Biochemist: A tryptophan sits on a strand in the binding site of our target, a bacterial MmcQ/YjbR family DNA-binding protein. Facing it is an 88-residue minibinder.

Target: MAHCPPELLDDLGDVLAEVRGWAGIREQKPGVFYVRGQPFFHFHLLKDGRRRGDIKGSRGWVSLDLPRPISATRRHALRRELRTHYREKWGGA

Starting binder: MSREELLRELAREIAESFKMYVDNLDDEGEAIEYALDHVISLAEYYGLSLRELFRYLEEEIGRNYPGYRRAFERLKREFERYMRRLSR

A model of the two together, with the target as the first chain:
Amino acid sequence: MAHCPPELLDDLGDVLAEVRGWAGIREQKPGVFYVRGQPFFHFHLLKDGRRRGDIKGSRGWVSLDLPRPISATRRHALRRELRTHYREKWGGA
Amino acid sequence: MSREELLRELAREIAESFKMYVDNLDDEGEAIEYALDHVISLAEYYGLSLRELFRYLEEEIGRNYPGYRRAFERLKREFERYMRRLSR
């Protein structure tokens, strides 16, 4: 599995724009996000070309299959997972 | 939390993620890059010495992750290369 090139994320523009707007988010490089100095969200490309999203949760990394182009259903689910885990890291003081 | 407790906690976090990267990424060089970025990001966020945080990480790896020692030696070489760039 390898780092997902940024040009393969153009179907996720809405998701990336939302994350970029969250307090405490630092985009280390396109599609690679940190919060409170910790890795938070990034993408990998499997050998067969499938895209995987990885979100750092309170109990470890959560992996999501993110087919290209992403469906509306899968995109909505991704946003929910991101919001849940972000709130845990940022709001869970 | 004391500074020492913070450094130990952060070292545990870095080591845990390092193990995940090494176990799961086909390219060990990429795992090393993610781990180095993690050290740098935490040191910057908390205003910590890079060398001090890395020393705590080295202790954590030696104590709790002996099977990752070879990969960690490669990370250490990349860390030292990075530190040399900073001195320019």
């Amino acid at each position: 599995m390898a780092h997902c090139p940024p040009e393969l994320l153009d179907d996720l523009g809405d998701v990336l724009a939302e994350v970029r707007g969250w307090a405490g988010i630092r985009e280390q490089k396109p599609g690679v996000f940190y919060v409170r100095g910790q890795p938070f969200f990034h993408f990998h490309l499997l050998k067969d070309g499938r895209r995987r999203g990885d979100i750092k949760g309170s109990r470890g990394w959560v992996s999501l299959d993110l087919p290209r182009p992403i469906s509306a259903t899968r995109r909505h689910a991704l946003r929910r997972e991101l919001r849940t885990h972000y709130r845990e890291k940022w709001g869970g003081a | 939390m004391s500074r020492e407790e913070l450094l130990r906690e952060l070292a545990r976090e870095i080591a845990e993620s390092f193990k995940m990267y090494v176990d799961n990424l086909d390219d060990e060089g990429e795992a090393i890059e993610y781990a180095l970025d993690h050290v740098i990001s935490l040191a910057e966020y908390y205003g910590l010495s890079l060398r001090e945080l890395f020393r705590y990480l080295e202790e954590e790896i030696g104590r709790n992750y002996p099977g990752y020692r070879r990969a960690f030696e490669r990370l250490k070489r990349e860390f030292e290369r990075y530190m040399r760039r900073l001195s320019r």

How are the mutants judged?

Structural biologist: The structures and outcomes here are all computational, so each verdict rests on predicted scores rather than measured affinities. Each binder mutant is compared with the parent sequence, meaning the best design so far.

Biochemist: What does Glu13Arg do, in helix 1?

Structural biologist: It scores below the parent sequence. Glu13 forms a salt bridge with target Lys56, whereas the mutant cannot be placed reliably. Putting a positive charge near that lysine is a plausible cause.

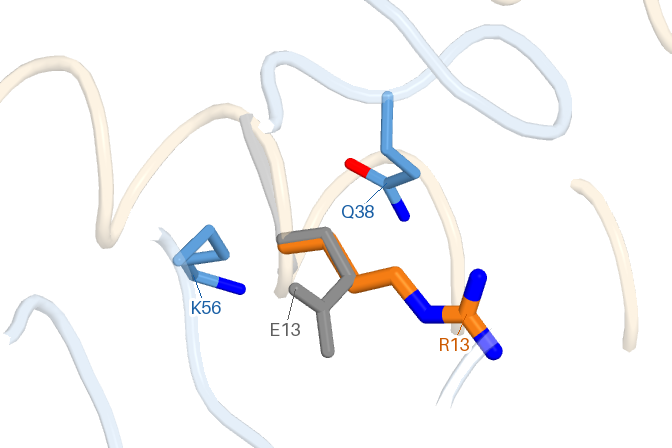
Glu13Arg overlaid on the parent pose, with the old side chain gray, the new one orange, and target Gln38 and Lys56 blue. Dashes in these pictures mark polar contacts in a single prediction; only those that persist from model to model count as bonds in the text.

Biochemist: And Met20Ile with Glu44Leu, in helices 1 and 2?

Structural biologist: The calculation disfavors the pair. Met20 rests against target Trp61, and Glu44 pairs with target Arg26. The changes remove a flexible chain and a charge, but the mutant's pose is uncertain and neither can be singled out.

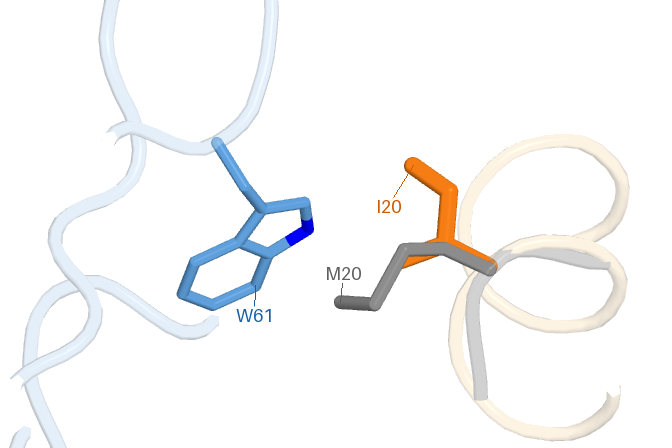
Met20Ile overlaid on the parent pose, beside target Trp61.

Biochemist: What about Glu13His with Leu25Lys, the latter in the loop between those helices?

Structural biologist: Together they are predicted to weaken binding. The acid facing target Lys56 goes, and a charge replaces the leucine lying against target Met1 and His44. Either could matter, and no dependable pose emerges.

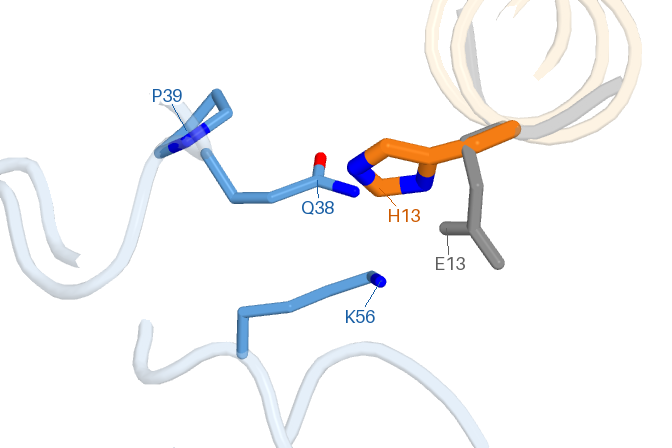
Glu13His overlaid on the parent pose, with target Gln38, Pro39 and Lys56.

Biochemist: How do Tyr21Gly in helix 1 and Tyr45Glu in helix 2 fare?

Structural biologist: Their predicted effect is negative. Tyr21 only grazes target Pro39, His42 and Trp61, while Tyr45 lies against target Arg36 and Gly37. Both rings disappear, and glycine can loosen a helix, though without a trustworthy pose the cause stays open.

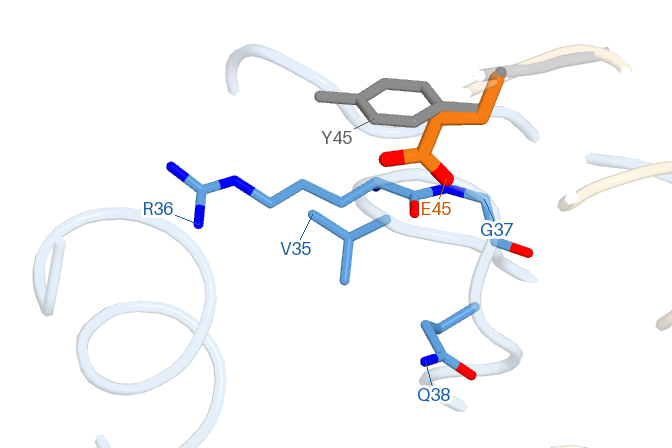
Tyr45Glu overlaid on the parent pose, with target Val35, Arg36, Gly37 and Gln38.

Biochemist: What happens with His38Gln, in helix 2?

Structural biologist: It is expected to reduce affinity. His38 hydrogen-bonds to target Gln38 and leans on target Pro39, but the mutant's placement is unclear. Glutamine can also form hydrogen bonds, so the missing ring may be the problem.

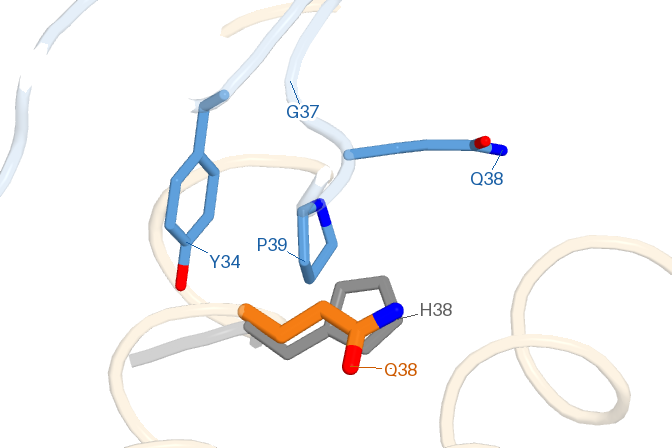
His38Gln with target Tyr34, Gly37, Gln38 and Pro39.

Biochemist: And His38Tyr?

Structural biologist: It scores about level with the parent sequence, which stays. Tyrosine gives up the hydrogen bond but lies against target Gln38 and Pro39, suggesting that ring packing compensates. Elsewhere, binder Ser17 meets target Trp61, and binder Ser41 loses its packing against target Gly37.

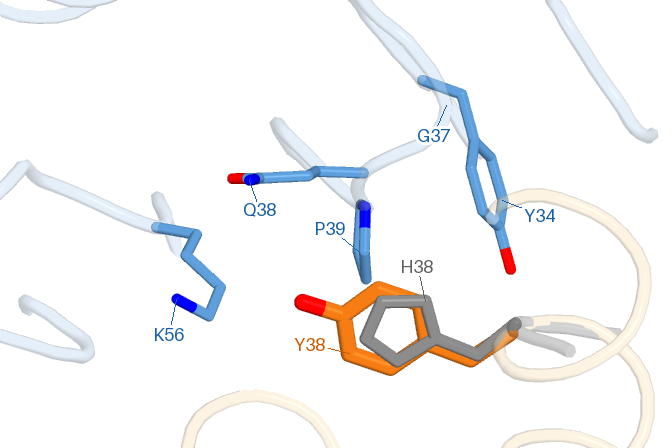
His38Tyr with target Tyr34, Gly37, Gln38, Pro39 and Lys56.

Biochemist: What about His38Phe?

Structural biologist: The predicted effect is neutral, so it is not adopted. Phenylalanine also covers target Gln38 and Pro39, with no polar group to replace histidine's hydrogen bond. In this background, a flat ring seems sufficient.

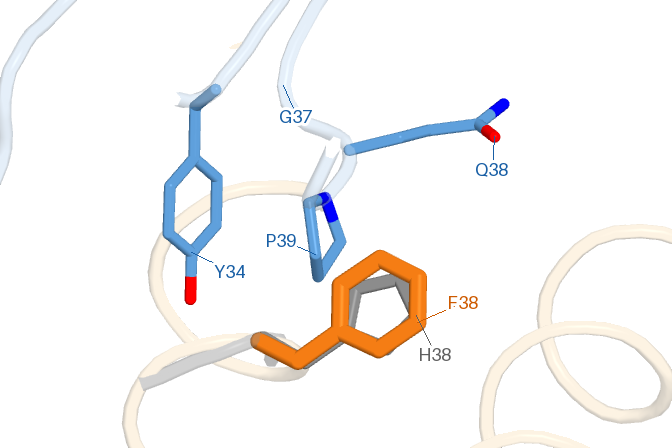
His38Phe with target Tyr34, Gly37, Gln38 and Pro39.

Biochemist: How does Asp26Ser do, in the loop?

Structural biologist: The calculation has no clear preference, and aspartate stays. Both residues hydrogen-bond to the backbone of target Met1. Serine loses contact with target Lys47 but engages Met1 further, while binder Asn24 gains a hydrogen bond to target Arg52. These shifts may cancel.

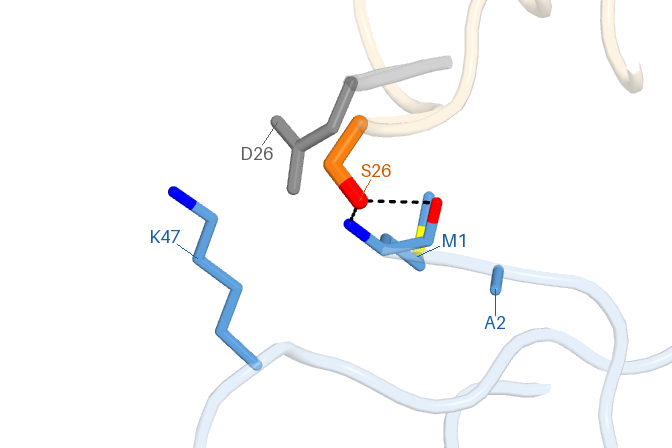
Asp26Ser with target Met1, Ala2 and Lys47.

Biochemist: And Glu44Asp?

Structural biologist: Predicted binding is essentially unchanged, and the parent sequence stands. The shorter acid loses the salt bridge to target Arg26 and finds no lasting partner, so that bridge appears to contribute little.

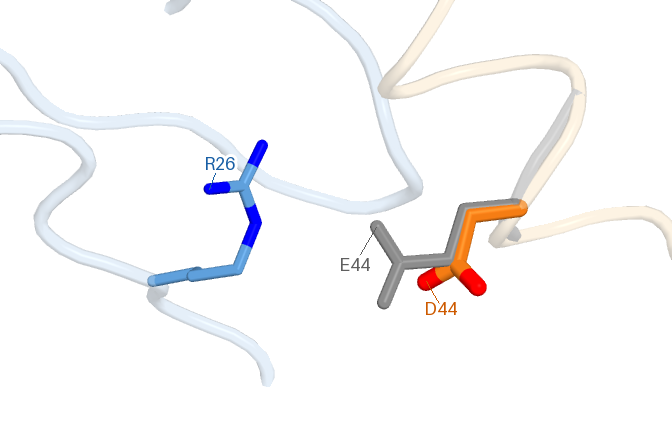
Glu44Asp with target Arg26.

Biochemist: What does Leu42Asn do, in helix 2?

Structural biologist: It is disfavored by the calculation. Leucine nestles against the target at Gly37 and Gln38. A small polar amide probably covers that surface poorly, although the mutant has no reliable pose to confirm it.

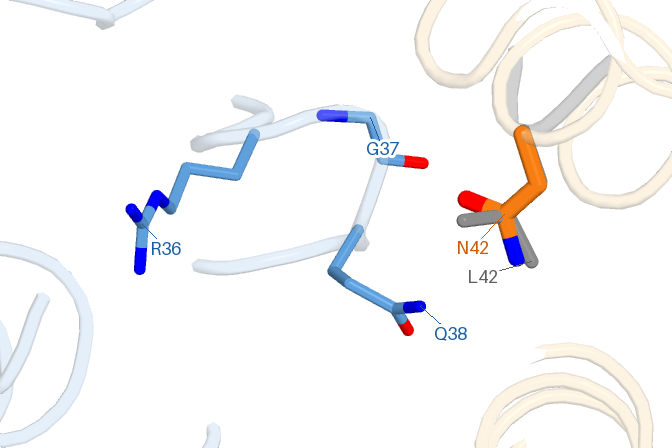
Leu42Asn with target Arg36, Gly37 and Gln38.

Biochemist: And Glu13Leu?

Structural biologist: This mutant scores below the parent sequence. Leucine cannot form the bridge to target Lys56, and the complex is poorly defined. Since a neutral replacement also suffers, losing glutamate seems to explain the results here better than repulsion alone.

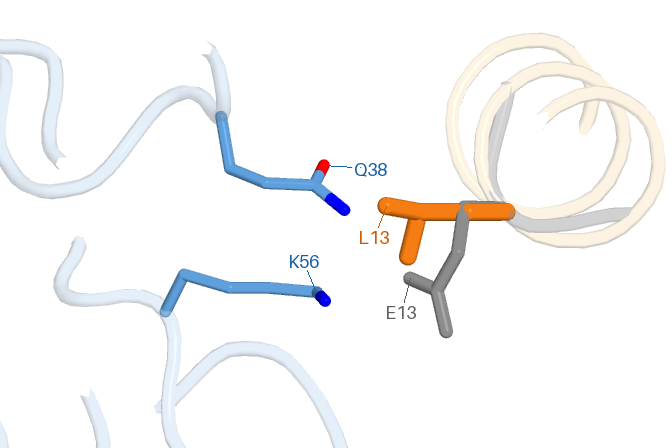
Glu13Leu overlaid on the parent pose, with target Gln38 and Lys56.

Biochemist: What about Asp37Ile, in helix 2?

Structural biologist: It is predicted to strengthen binding greatly and becomes the parent sequence. Aspartate scarcely reaches target Gln28 and Tyr34, whereas isoleucine settles against both. This strand surface probably prefers hydrocarbon to a charge that is costly to bury. Binder Ser41 also switches its hydrogen bond from the backbone of target Gly37 to target Gln28. Binder Glu13 loses its bridge to target Lys56, so that pairing seems dispensable here.

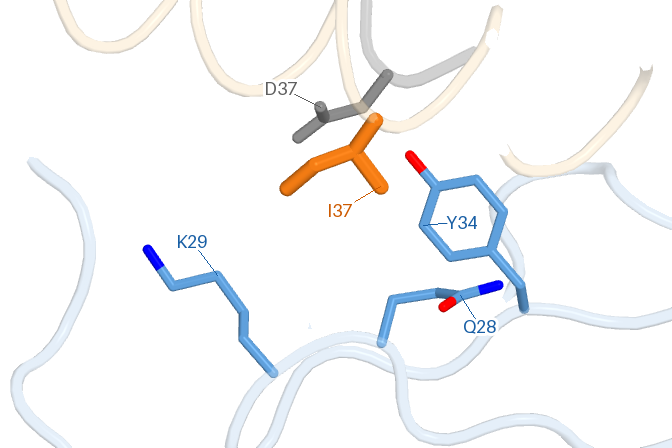
Asp37Ile with target Gln28, Lys29 and Tyr34.

Biochemist: How does Glu33Asn fare, in the same helix?

Structural biologist: The predicted effect is negative. Glu33 forms a salt bridge with target Lys29, which the shorter, uncharged asparagine only brushes. Charge and reach may both count.

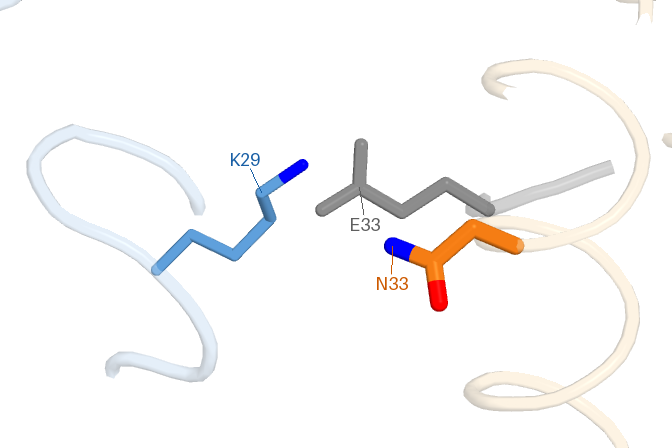
Glu33Asn with target Lys29.

Biochemist: And Tyr21Trp with Tyr34Asp, the latter in the binder's helix 2?

Structural biologist: The pair scores above the parent sequence, and both changes carry forward. Position 21 trades packing against target His42 for target Pro39. Asp34 keeps the tyrosine's hydrogen bond to target His3, loses contact with target Val32 and gains a salt bridge to target Lys29. Binder Glu30 loses its bond to the target's His3 backbone. The larger ring, the new charge or both could explain the gain.

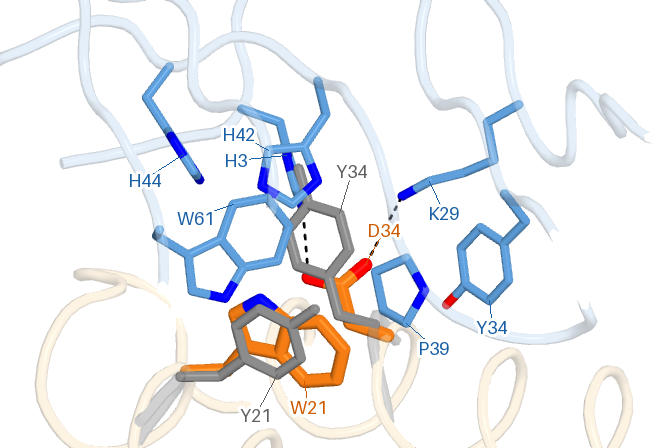
Tyr34Asp and Tyr21Trp with target His3, Lys29, Tyr34, Pro39, His42, His44 and Trp61.

Biochemist: What happens with Met20Glu and His38Asn?

Structural biologist: They are expected to reduce affinity sharply. Glu20 still touches target Trp61 but brings a negative charge near target Asp54. Asn38 stays against target Pro39 without histidine's hydrogen bond to target Gln38. Binder Ile37 also loses target Lys29, and binder Ser41 reverts to bonding with target Gly37. Repulsion and ring loss are both plausible, and this mutant cannot separate them.

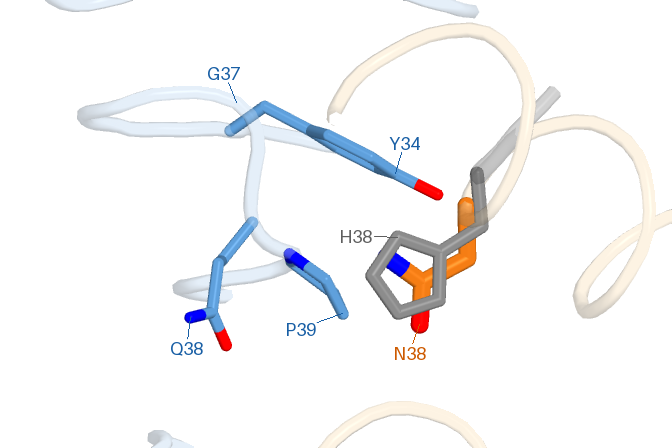
His38Asn with target Tyr34, Gly37, Gln38 and Pro39.

Biochemist: What about Asn24Ile, at the end of helix 1?

Structural biologist: The calculation strongly favors it, making it the new parent sequence. Isoleucine keeps asparagine's packing against target Met1, though their backbone hydrogen bond goes. Binder Trp21 shifts from target Pro39 onto Met1, His42 and His44, while binder Asp34 loses its packing against target His3 and its bridge to target Lys29. A more nonpolar cluster around the methionine probably outweighs those losses.

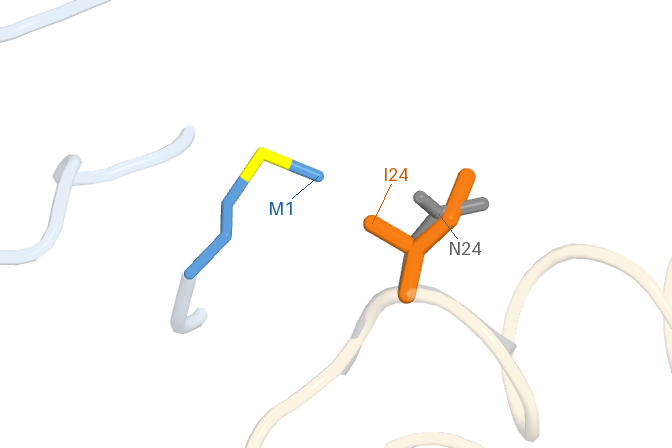
Asn24Ile with target Met1.

Biochemist: How does His38Tyr do in this background?

Structural biologist: Here it scores below the parent sequence. Tyrosine contacts target Tyr34, Gln38 and Pro39, but Gln38 loses its hydrogen bonds from binder positions 38 and 13. Binder Trp21 slips from target Met1 and His42 back to Pro39, even as binder Ile24 and Asp34 recover the backbone bond and salt bridge. A change tolerated earlier seems to disturb this rearranged interface.

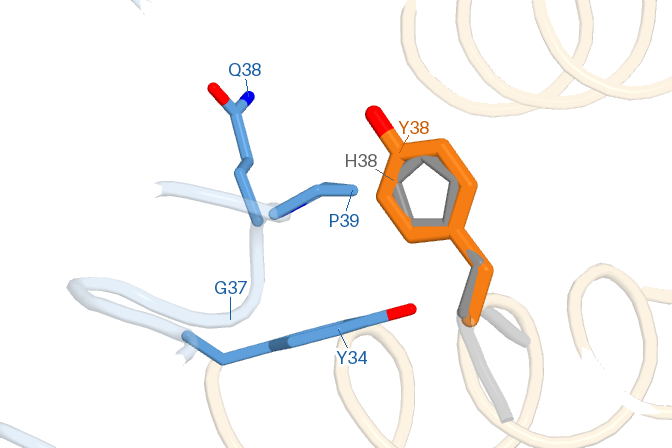
His38Tyr with target Tyr34, Gly37, Gln38 and Pro39.

Biochemist: And Ile37Tyr?

Structural biologist: It is predicted to weaken binding. Tyrosine retains target Gln28 and Tyr34 but loses Lys29. Despite new contacts elsewhere with target Tyr34, binder Ser41 lets go of that residue and target Gln28, and binder Tyr45 leaves target Gly37. The bulkier ring may unseat its neighbors along the helix.

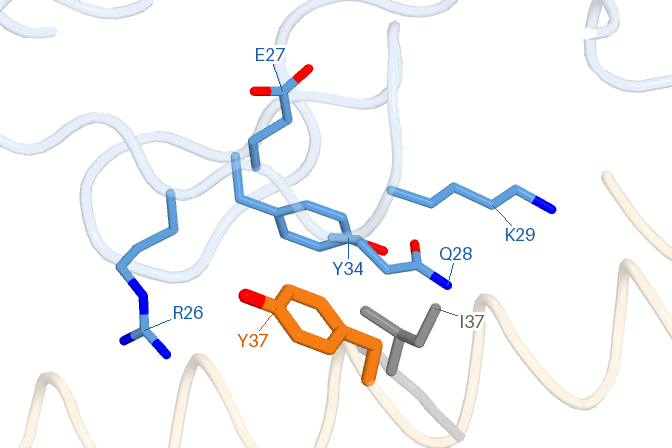
Ile37Tyr with target Arg26, Glu27, Gln28, Lys29 and Tyr34.

Biochemist: Which design comes out best overall?

Structural biologist: The one carrying Tyr21Trp, Asn24Ile, Tyr34Asp and Asp37Ile. It scores far above the start, and its interface is predicted with confidence.

Final binder: MSREELLRELAREIAESFKMWVDILDDEGEAIEDALIHVISLAEYYGLSLRELFRYLEEEIGRNYPGYRRAFERLKREFERYMRRLSR

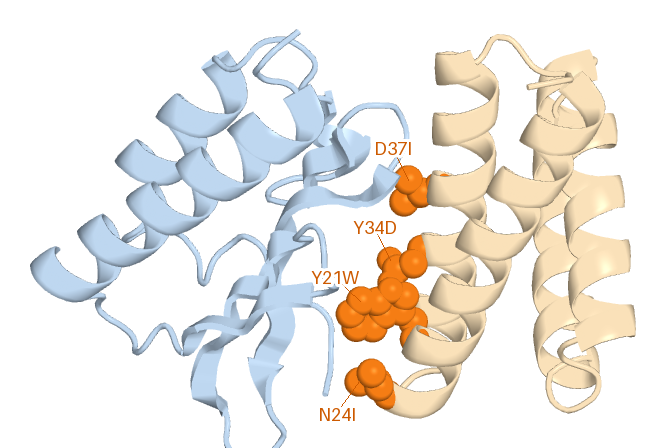
The final complex, with the target pale blue, the binder pale orange and the side chains that differ from the start as orange spheres.

Biochemist: So what does this target want from a binder?

Structural biologist: The predictions most clearly favor branched, nonpolar side chains at binder positions 24 and 37: isoleucine against target Met1, and against target Gln28, Lys29 and Tyr34. Binder Trp21 spans target Met1, His42, His44 and Trp61, although any benefit cannot be separated from that of Asp34. Binder Met20 adds packing against target Trp61, Leu25 against the target's N-terminus, and Leu42 and Tyr45 around target Gly37.

Among the binder's polar positions, the predictions favor glutamate at 33 for target Lys29, and glutamate at 13 and histidine at 38 for target Gln38. Histidine offers both a ring and a hydrogen bond, and larger rings are seen to match it only in the starting background. There, positions 26 and 44 also tolerate smaller polar residues.

The calculation argues against replacing Glu13, putting asparagine at 33 or 42, removing the ring at 38 or enlarging 37 to tyrosine. More tentatively, since the evidence is a paired change, it disfavors an acid at 20, beside target Asp54.